Designing a minibinder against a DUF2383 domain

The target is a DUF2383 domain-containing protein from Alphaproteobacteria.

Target sequence: MSNQSYTPDTAAADALETLHDRTVDVLAGFDTMVEKAEPEFLPLARRFQELHRRQSSEIAALLSVAGRSPGDDGTFMSTVNRAVVSLRAIFDKIDEDVIQQIESGEQNVIDAFDEAIAQPQPPEVATKLSELRQELVRLLEEARAATS

The design begins as a helical minibinder of 93 residues.

Starting sequence: SSEERLERIVEKVDELFANPDPTDEEKSELLKMMLRYLDEDEEATDDLVEFFEDNGIDIDDLARLPKDDLGVMVMIILGRYFRHYGRKVRRRQ

Co-folded model of the target and the binder:
């Protein structure tokens, strides 16, 4: 644990940046969902929001140790995700189908986790990424079970 | 004013549609303006629902698109909507 200094592989650091971007992008959607959700979906939306808020911060810390700055918050996809949630709210479609939308959007984050884990990361980083990925998968399983 | 903001949105839509390679910042700025307008204007929001119905656009199908396609389609659909709504508001004068 004392060896925190390293020169990261470029692809490994790029994969961490992509993962951070994907996490921030889905967080933007959940921020909007918390703002606009009907009471029955608000607790679920807040759980995802809180998870991704924490995970984006933890991934930013990994980037800092890798000598990278976390990117500016909000890629264009952040705004697109906000737009989709806002449109669903306009159509009163934040309903049971929202779980499928959540799963679909979260698959982009899971794919980014898998890509980052596949790169030559330090063992400590790889372990942390695996832990974060597992937390997301568990929440998705809980969300799926709660709506069955 | 609401009408002035609408005219500026339509102007930016026209600029963006004429640009073969807009930057992410340009796209994001316009999309934020469009969302803010819809959040503030109930009549525009009601007309958007009618626009989706008239054009056979299903929000569930849109939301299922792959990431790269979703951004493009959201911008095209909302851009076309704001052109439509801008013309509608202008005709009332």
């Amino acid at each position: 644990m004392s060896n925190q200094s390293y020169t990261p592989d470029t692809a490994a650091a790029d994969a961490l940046e992509t993962l951070h971007d994907r996490t921030v992008d889905v967080l933007a959607g959940f921020d909007t969902m918390v703002e606009k959700a009907e009471p029955e979906f608000l607790p679920l939306a807040r759980r995802f929001q809180e998870l991704h808020r924490r995970q984006s911060s933890e991934i930013a810390a990994l980037l800092s140790v890798a000598g990278r700055s976390p990117g500016d918050d909000g890629t264009f996809m952040s705004t697109v995700n906000r737009a989709v949630v806002s449109l669903r709210a306009i159509f009163d479609k934040i309903d049971e189908d929202v779980i499928q939308q959540i799963e679909s959007g979260e698959q982009n984050v899971i794919d980014a986790f898998d890509e980052a884990i596949a790169q030559p990361q330090p063992p400590e980083v790889a372990t942390k990424l695996s832990e974060l990925r597992q937390e997301l998968v568990r929440l998705l399983e809980e969300a799926r079970a709660a709506t069955s | 004013s609401s009408e002035e903001r609408l005219e500026r949105i339509v102007e930016k839509v026209d600029e963006l549609f004429a640009n073969p390679d807009p930057t992410d910042e340009e796209k994001s700025e316009l999309l934020k303006m469009m969302l803010r307008y819809l959040d503030e204007d109930e009549e525009a929001t009601d007309d958007l629902v009618e626009f989706f119905e008239d054009n056979g656009i299903d929000i569930d199908d849109l939301a299922r698109l792959p990431k790269d396609d979703l951004g493009v389609m959201v911008m095209i659909i909302l851009g076309r909507y704001f052109r439509h709504y801008g013309r509608k508001v202008r005709r009332r004068q």

The site is a largely helical surface of the target. A mostly nonpolar stretch runs from Phe76 through Val80, Ala83, Val84 and Leu87 to Ile90 and Phe91, with charged residues such as Arg88, Lys93 and Asp97 alongside. All structures and outcomes here are model predictions, and none comes from an experiment. Each mutant is made from, and compared with, the best design so far, called the working design. Replacements are always in the binder.

1. Were the binder to take on p.Lys32Ala, the predicted result would be no change in binding. Lys32, in binder helix 2, rests against target Thr79, which the short alanine only grazes. That contact appears to contribute little. The working design keeps its lysine.

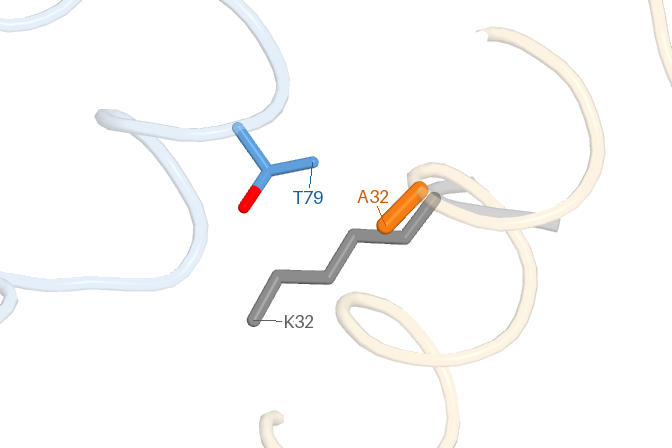
The p.Lys32Ala replacement beside target Thr79, with the old side chain gray, the new one orange and the target blue. These views use one predicted model apiece and draw its polar contacts as dashes; only those that persist from model to model count as bonds in the text.

2. After p.Lys27Met, p.Ile59Val and p.Lys67Tyr, the modelled interface is plausibly more stable. In helix 5, Lys67 lies against target Met77 but near the like charge of target Arg22. Tyrosine removes that repulsion, keeps Met77, and adds contact with target Asn108 and a hydrogen bond to target Asn81. In helix 4, residue 59 goes from touching target Leu87 and Lys93 to touching Leu87, Arg88 and Phe91. Met27 meets target Phe76 as the lysine does, but without a charge, and binder Asp58 gains a salt bridge to target Lys93. The credit cannot be divided, and all three replacements enter the working design.

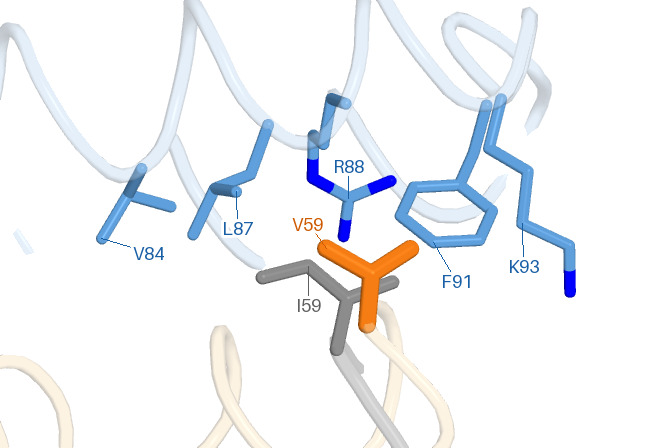
The p.Ile59Val replacement among target Val84, Leu87, Arg88, Phe91 and Lys93.

3. With p.Leu35Glu, p.Phe52Thr and p.Asp60Glu installed, the mutant is expected to prove an inferior binder. Residue 35 trades target Ala83 for a hydrogen bond to target Ser86. In helix 3, Thr52 keeps target Phe91 but loses the phenylalanine's contact with Leu87. Asp60 pairs with target Arg88 and Lys93, whereas the longer Glu60 keeps only the Lys93 bridge and lies near acidic Asp95 as well as Asp97. Thinner nonpolar packing and poorer charge matching may both contribute.

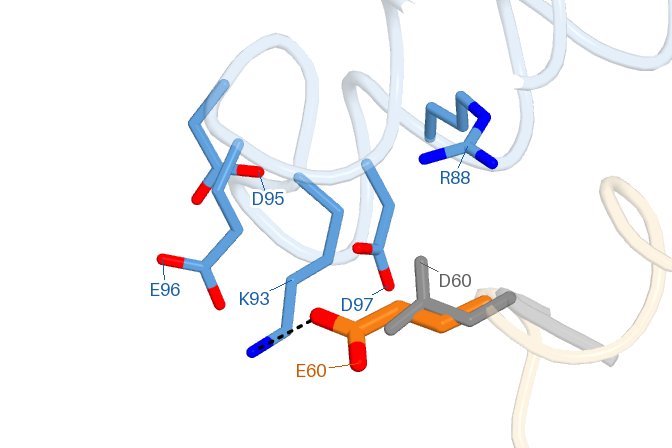
The p.Asp60Glu replacement near target Arg88, Lys93, Asp95 and Asp97.

4. For the binder carrying p.Lys32Leu, p.Leu48Trp and p.Arg64Ser, predicted association is disfavored relative to the working design. Leu32 sits more fully against target Thr79 than the lysine does. However, the bulky Trp48 fails to hold the contact that Leu48, in helix 3, makes with target Ile90. Ser64 gives up the arginine's salt bridge to target Asp97 and its hydrogen bond to target Gln100. Either loss could matter.

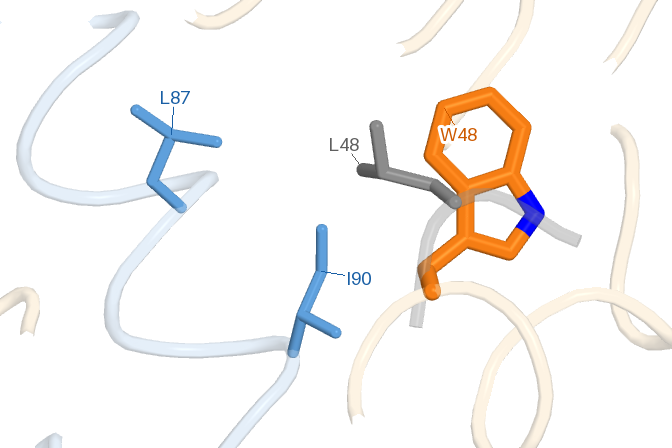
The p.Leu48Trp replacement beside target Leu87 and Ile90.

5. For this binder, p.Thr45Ser, p.Val49Ile and p.Arg64Gly are together predicted to be binding-neutral, and none is kept. Ser45 still touches target Ile90, and the larger Ile49 reaches Ile90 as well as Phe91. Gly64 loses the polar links to target Asp97 and Gln100. Arg64 thus seems dispensable, although new contacts, including a hydrogen bond from binder Tyr67 to target Asp25, could mask a cost.

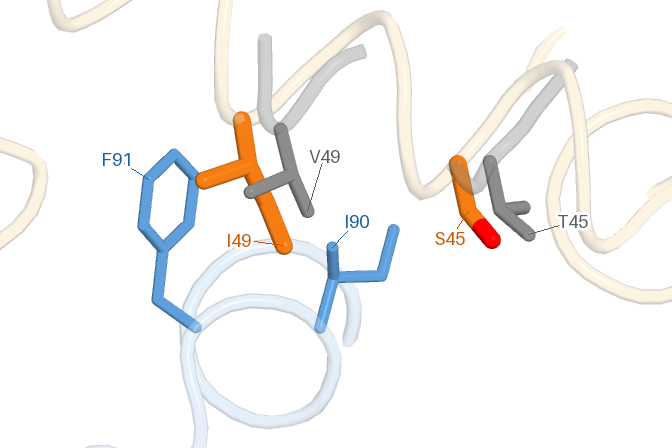
The p.Val49Ile and p.Thr45Ser replacements beside target Ile90 and Phe91.

6. As a result of p.Leu31Phe, p.Asp58Glu and p.Leu70His, predicted affinity decreases. Leu31, in helix 2, nestles among target Phe76, Thr79, Val80 and Ala83, and the phenylalanine loses Val80. Glu58, in a loop, drops the salt bridge to target Lys93. In helix 5, Leu70 covers target Val80 and Val84, while the more polar histidine reaches only Val80. Poorer coverage of these valines is a reasonable, though untested, explanation.

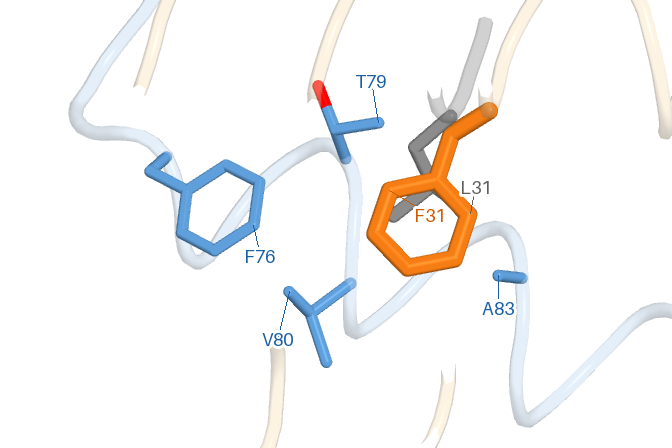
The p.Leu31Phe replacement among target Phe76, Thr79, Val80 and Ala83.

7. Were the binder to take on p.Leu35Ile, the computed result would be an improvement in binding. The leucine lies against target Arg82 and Ala83, and the isoleucine against Ala83 and Ser86. Binder Lys32, Leu38 and Ala63 also gain contact with target Thr79, Ile90 and Gln101, respectively, although the Asp58 salt bridge disappears. Since the two side chains are isomers, the benefit probably comes from shape, with branching nearer the backbone seating helix 2 better. Ile35 joins the working design.

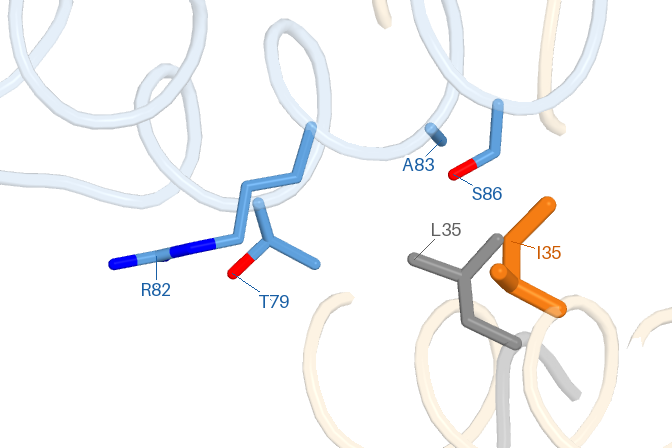
The p.Leu35Ile replacement near target Thr79, Arg82, Ala83 and Ser86.

8. After p.Met75Leu, the modelled interface is plausibly as stable as before. Both side chains offer a nonpolar surface from helix 5 to target Phe76. The salt bridge between binder Asp58 and target Lys93 returns without evident benefit, suggesting that it counts for little. Met75 stays.

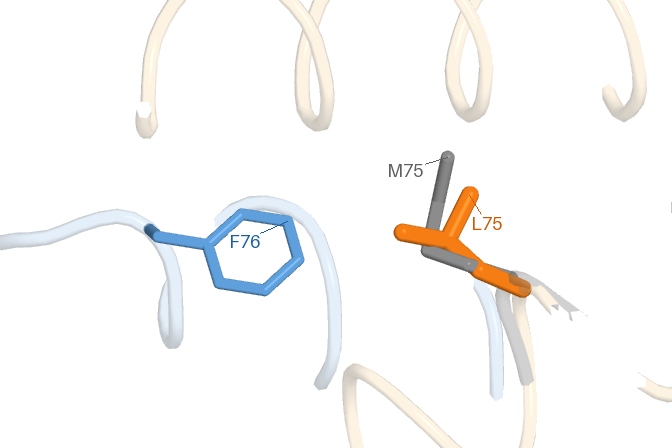
The p.Met75Leu replacement beside target Phe76.

9. With p.Met27Phe, p.Ile35Gln and p.Val59Leu installed, the mutant is predicted to be an inferior binder. Phe27 retains target Phe76, and Leu59 keeps target Leu87, Arg88 and Phe91 but loses Lys93. Gln35 exchanges the isoleucine's packing for a hydrogen bond to target Ser86, and binder Leu31 also leaves target Ala83. As in mutant 3, a polar residue 35 accompanies the loss of packing on Ala83, though neither mutant tests it alone.

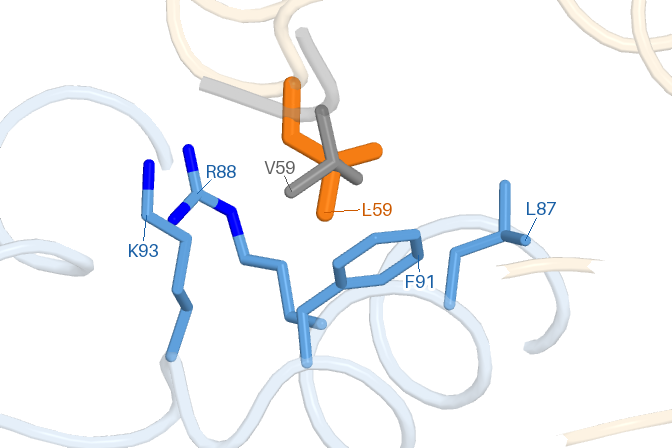
The p.Val59Leu replacement among target Leu87, Arg88, Phe91 and Lys93.

10. For the binder carrying p.Leu31Ile, p.Thr45Arg and p.Leu78Pro, predicted association is strongly disfavored. No reliable bound structure emerges, so the new contacts are unknown. In the working design, Leu31 covers the target surface around Val80, Thr45 meets target Ile90, and Leu78 meets target Leu87. Proline could disrupt helix 5, and arginine brings bulk and charge to a nonpolar contact, but the cause remains unassigned.

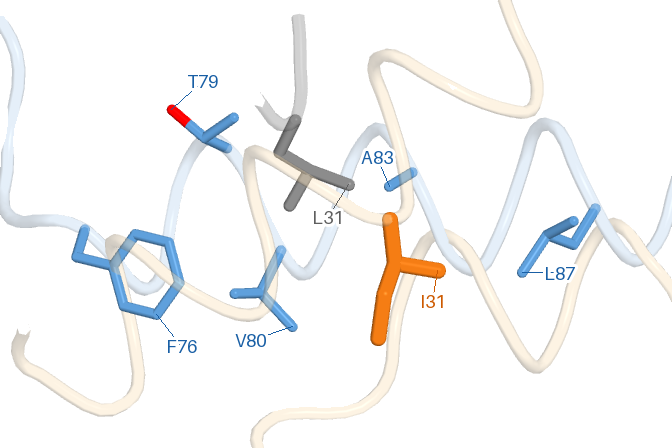
The p.Leu31Ile replacement, overlaid on the working design's pose, near target Phe76, Thr79, Val80 and Ala83.

11. For this binder, p.Val59Asp is predicted to hinder binding. The valine fits among target Leu87, Arg88, Phe91 and Lys93. Aspartate keeps Phe91 and forms a salt bridge with Lys93, but loses Leu87 and Arg88. The new ion pair apparently cannot repay the lost packing and the cost of drawing a carboxylate out of water.

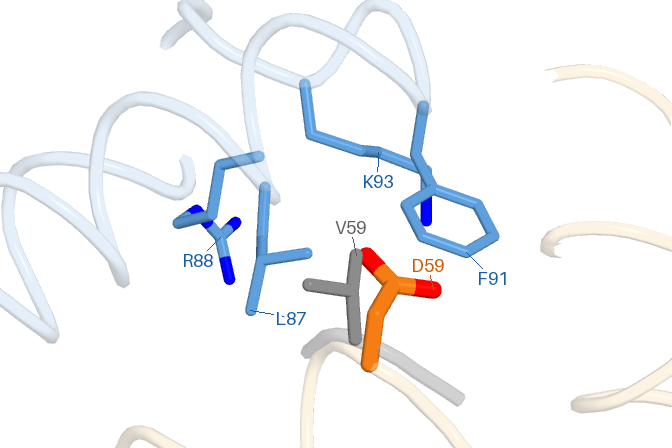
The p.Val59Asp replacement among target Leu87, Arg88, Phe91 and Lys93.

12. As a result of p.Asp24Val, p.Leu31Phe and p.Asp60Gln, computed affinity decreases sharply. Val24 still touches target Phe76, and Phe31 this time keeps all the leucine's partners. Neutral Gln60 hydrogen-bonds to target Asp97 instead of repelling it, but forfeits the salt bridges to target Arg88 and Lys93. Binder Ser28 and Lys32 also disengage from target Thr79. The lost bridges are a plausible cause, though a poor fit of Phe31 cannot be excluded.

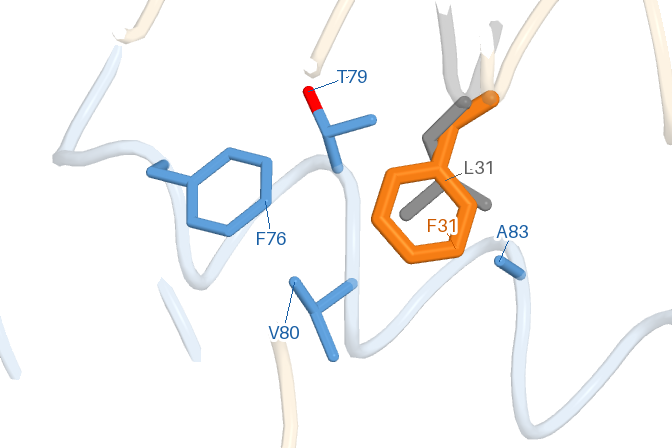
The p.Leu31Phe replacement with target Phe76, Thr79, Val80 and Ala83.

13. Were the binder to take on p.Ile35Met, p.Ala63Leu and p.Val74Phe, the predicted result would be a loss of binding. Met35 keeps target Ala83 and swaps Ser86 for Leu87. Residue 63 moves from target Gln101 to Val84 and Arg88. Val74 hardly reaches target Val84, whereas Phe74 spreads over Val80, Ala83, Val84 and Leu87. Meanwhile, binder Val59 loses target Leu87 and Arg88, and binder Asp60 loses its Arg88 bridge. The added bulk seems to displace useful contacts.

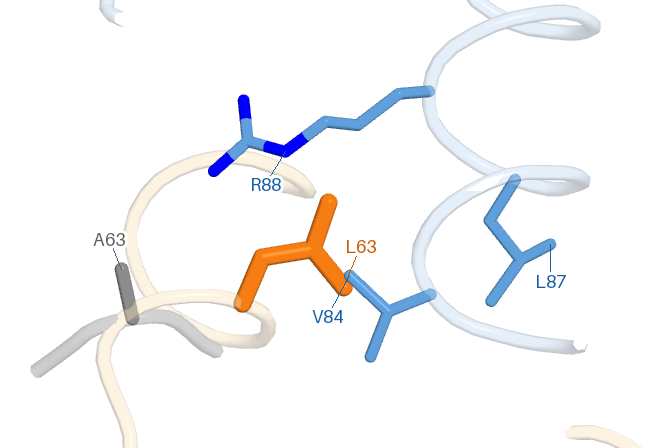
The p.Ala63Leu replacement near target Val84, Leu87 and Arg88, with the earlier binder overlaid on the new pose.

14. After p.Met27Lys, p.Tyr67Lys and p.Gly71Ala, the modelled interface is plausibly far less stable. Lys27 returns a charge to target Phe76, and Ala71 presses on that ring where glycine only skims it. Lys67 keeps target Met77 but loses Gly105, Asn108 and the hydrogen bond to Asn81, and again lies near target Arg22. Two of these replacements undo part of mutant 2, which supports the value of Met27 and Tyr67, although Ala71 may share the blame.

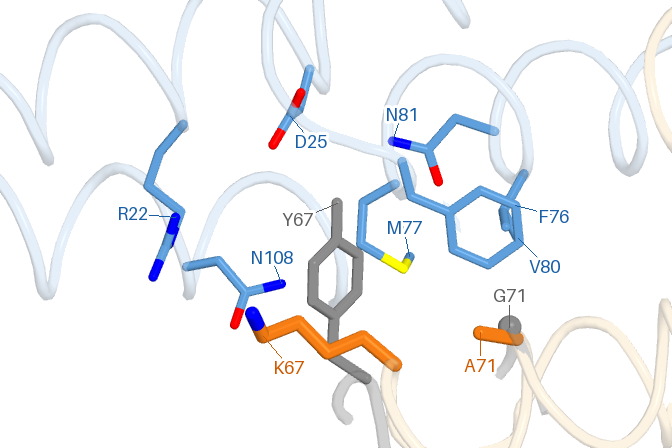
The p.Tyr67Lys and p.Gly71Ala replacements near target Arg22, Phe76, Met77, Asn81 and Asn108.

15. With p.Phe52Ile installed, the mutant is expected to prove a far inferior binder. Residue 52 still touches target Phe91, but other contacts fall away: binder Leu48 leaves target Ile90, Val59 leaves target Leu87, and Tyr67 leaves target Gly105. The broad aromatic ring may both pair with Phe91 and brace neighboring side chains. Threonine, in mutant 3, would likewise be too small for that role.

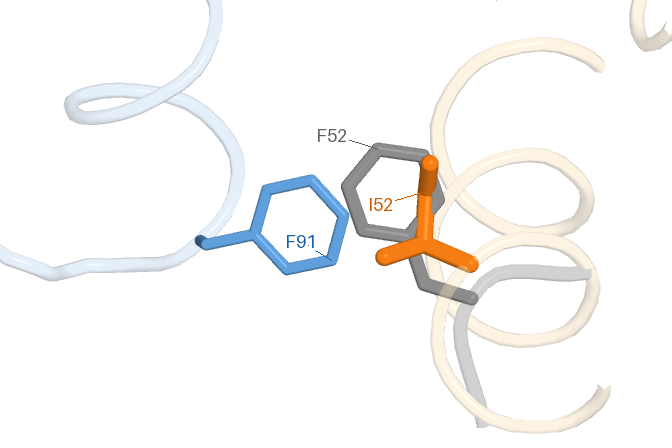
The p.Phe52Ile replacement beside target Phe91.

16. For the binder carrying p.Leu48Lys, predicted association is heavily disfavored relative to the working design. Lysine still lies against target Ile90, but brings a charge to a nonpolar patch and finds no salt-bridge partner on the target. Binder Thr45 loses Ile90, and binder Tyr67 shifts from target Gly105 toward Arg22. Merely touching Ile90 appears to be insufficient.

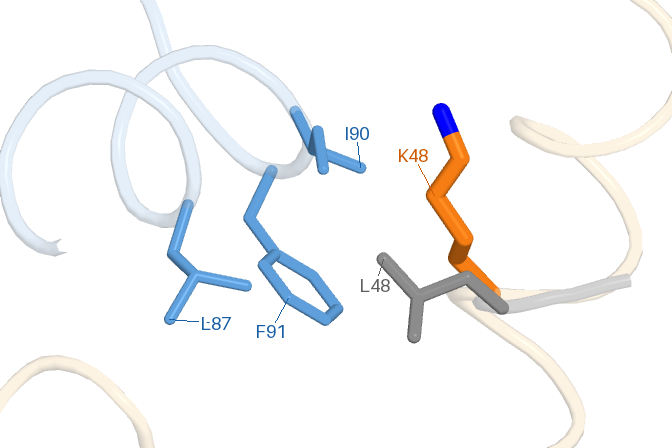
The p.Leu48Lys replacement near target Leu87, Ile90 and Phe91.

17. For this binder, p.Leu48Gln is predicted to hinder binding severely. The leucine's contact with target Ile90 cannot be compared with a new one, because the mutant has no dependable bound structure. Glutamine is uncharged and similar to leucine in size, so charge alone cannot explain this position's sensitivity. Together with the lysine and tryptophan mutants, this suggests a need for a nonpolar side chain of moderate size.

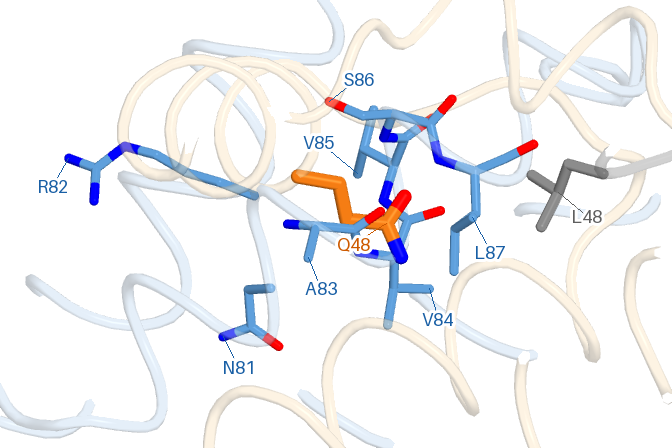
The p.Leu48Gln replacement, overlaid on the working design's pose, with target residues Asn81 to Leu87.

The best design overall is mutant 7, which carries p.Lys27Met, p.Leu35Ile, p.Ile59Val and p.Lys67Tyr. It is predicted to bind far better than the starting design, and its interface is modelled with confidence.

Final sequence: SSEERLERIVEKVDELFANPDPTDEEMSELLKMMIRYLDEDEEATDDLVEFFEDNGIDVDDLARLPYDDLGVMVMIILGRYFRHYGRKVRRRQ

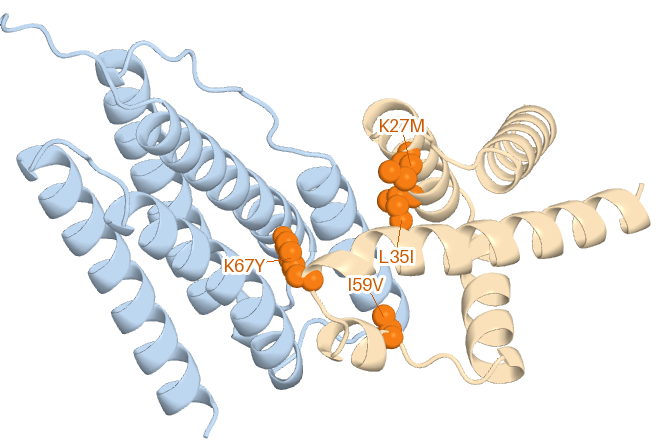
The final complex, with the target pale blue, the binder pale orange and the side chains that differ from the start as orange spheres.

The predictions favor close-fitting nonpolar cover along the target helix from Phe76 to Phe91. Single replacements give the clearest guidance: leucine at binder position 48 against target Ile90, phenylalanine at 52 against target Phe91, a small nonpolar residue such as valine at 59 beside target Leu87, and isoleucine at 35 over target Ala83 and Ser86.

Less certainly, because the evidence comes from combined replacements, they favor methionine at binder position 27 against target Phe76, and leucines at 31 and 70 around target Val80. They also favor Tyr67 reaching target Asn81 and Asn108, and Asp60 bridging target Arg88 and Lys93. Binder positions 32 and 75 tolerate the replacements tested alone, and the salt bridges from 58 and 64 look optional.

The predictions argue against polar or charged side chains at 48, a negative charge at 59 and a smaller residue at 52. More tentatively, they disfavor a positive charge at 67, proline in helix 5 and added bulk around target Val84. On this surface, a new hydrogen bond or salt bridge is not expected to make up for lost nonpolar packing.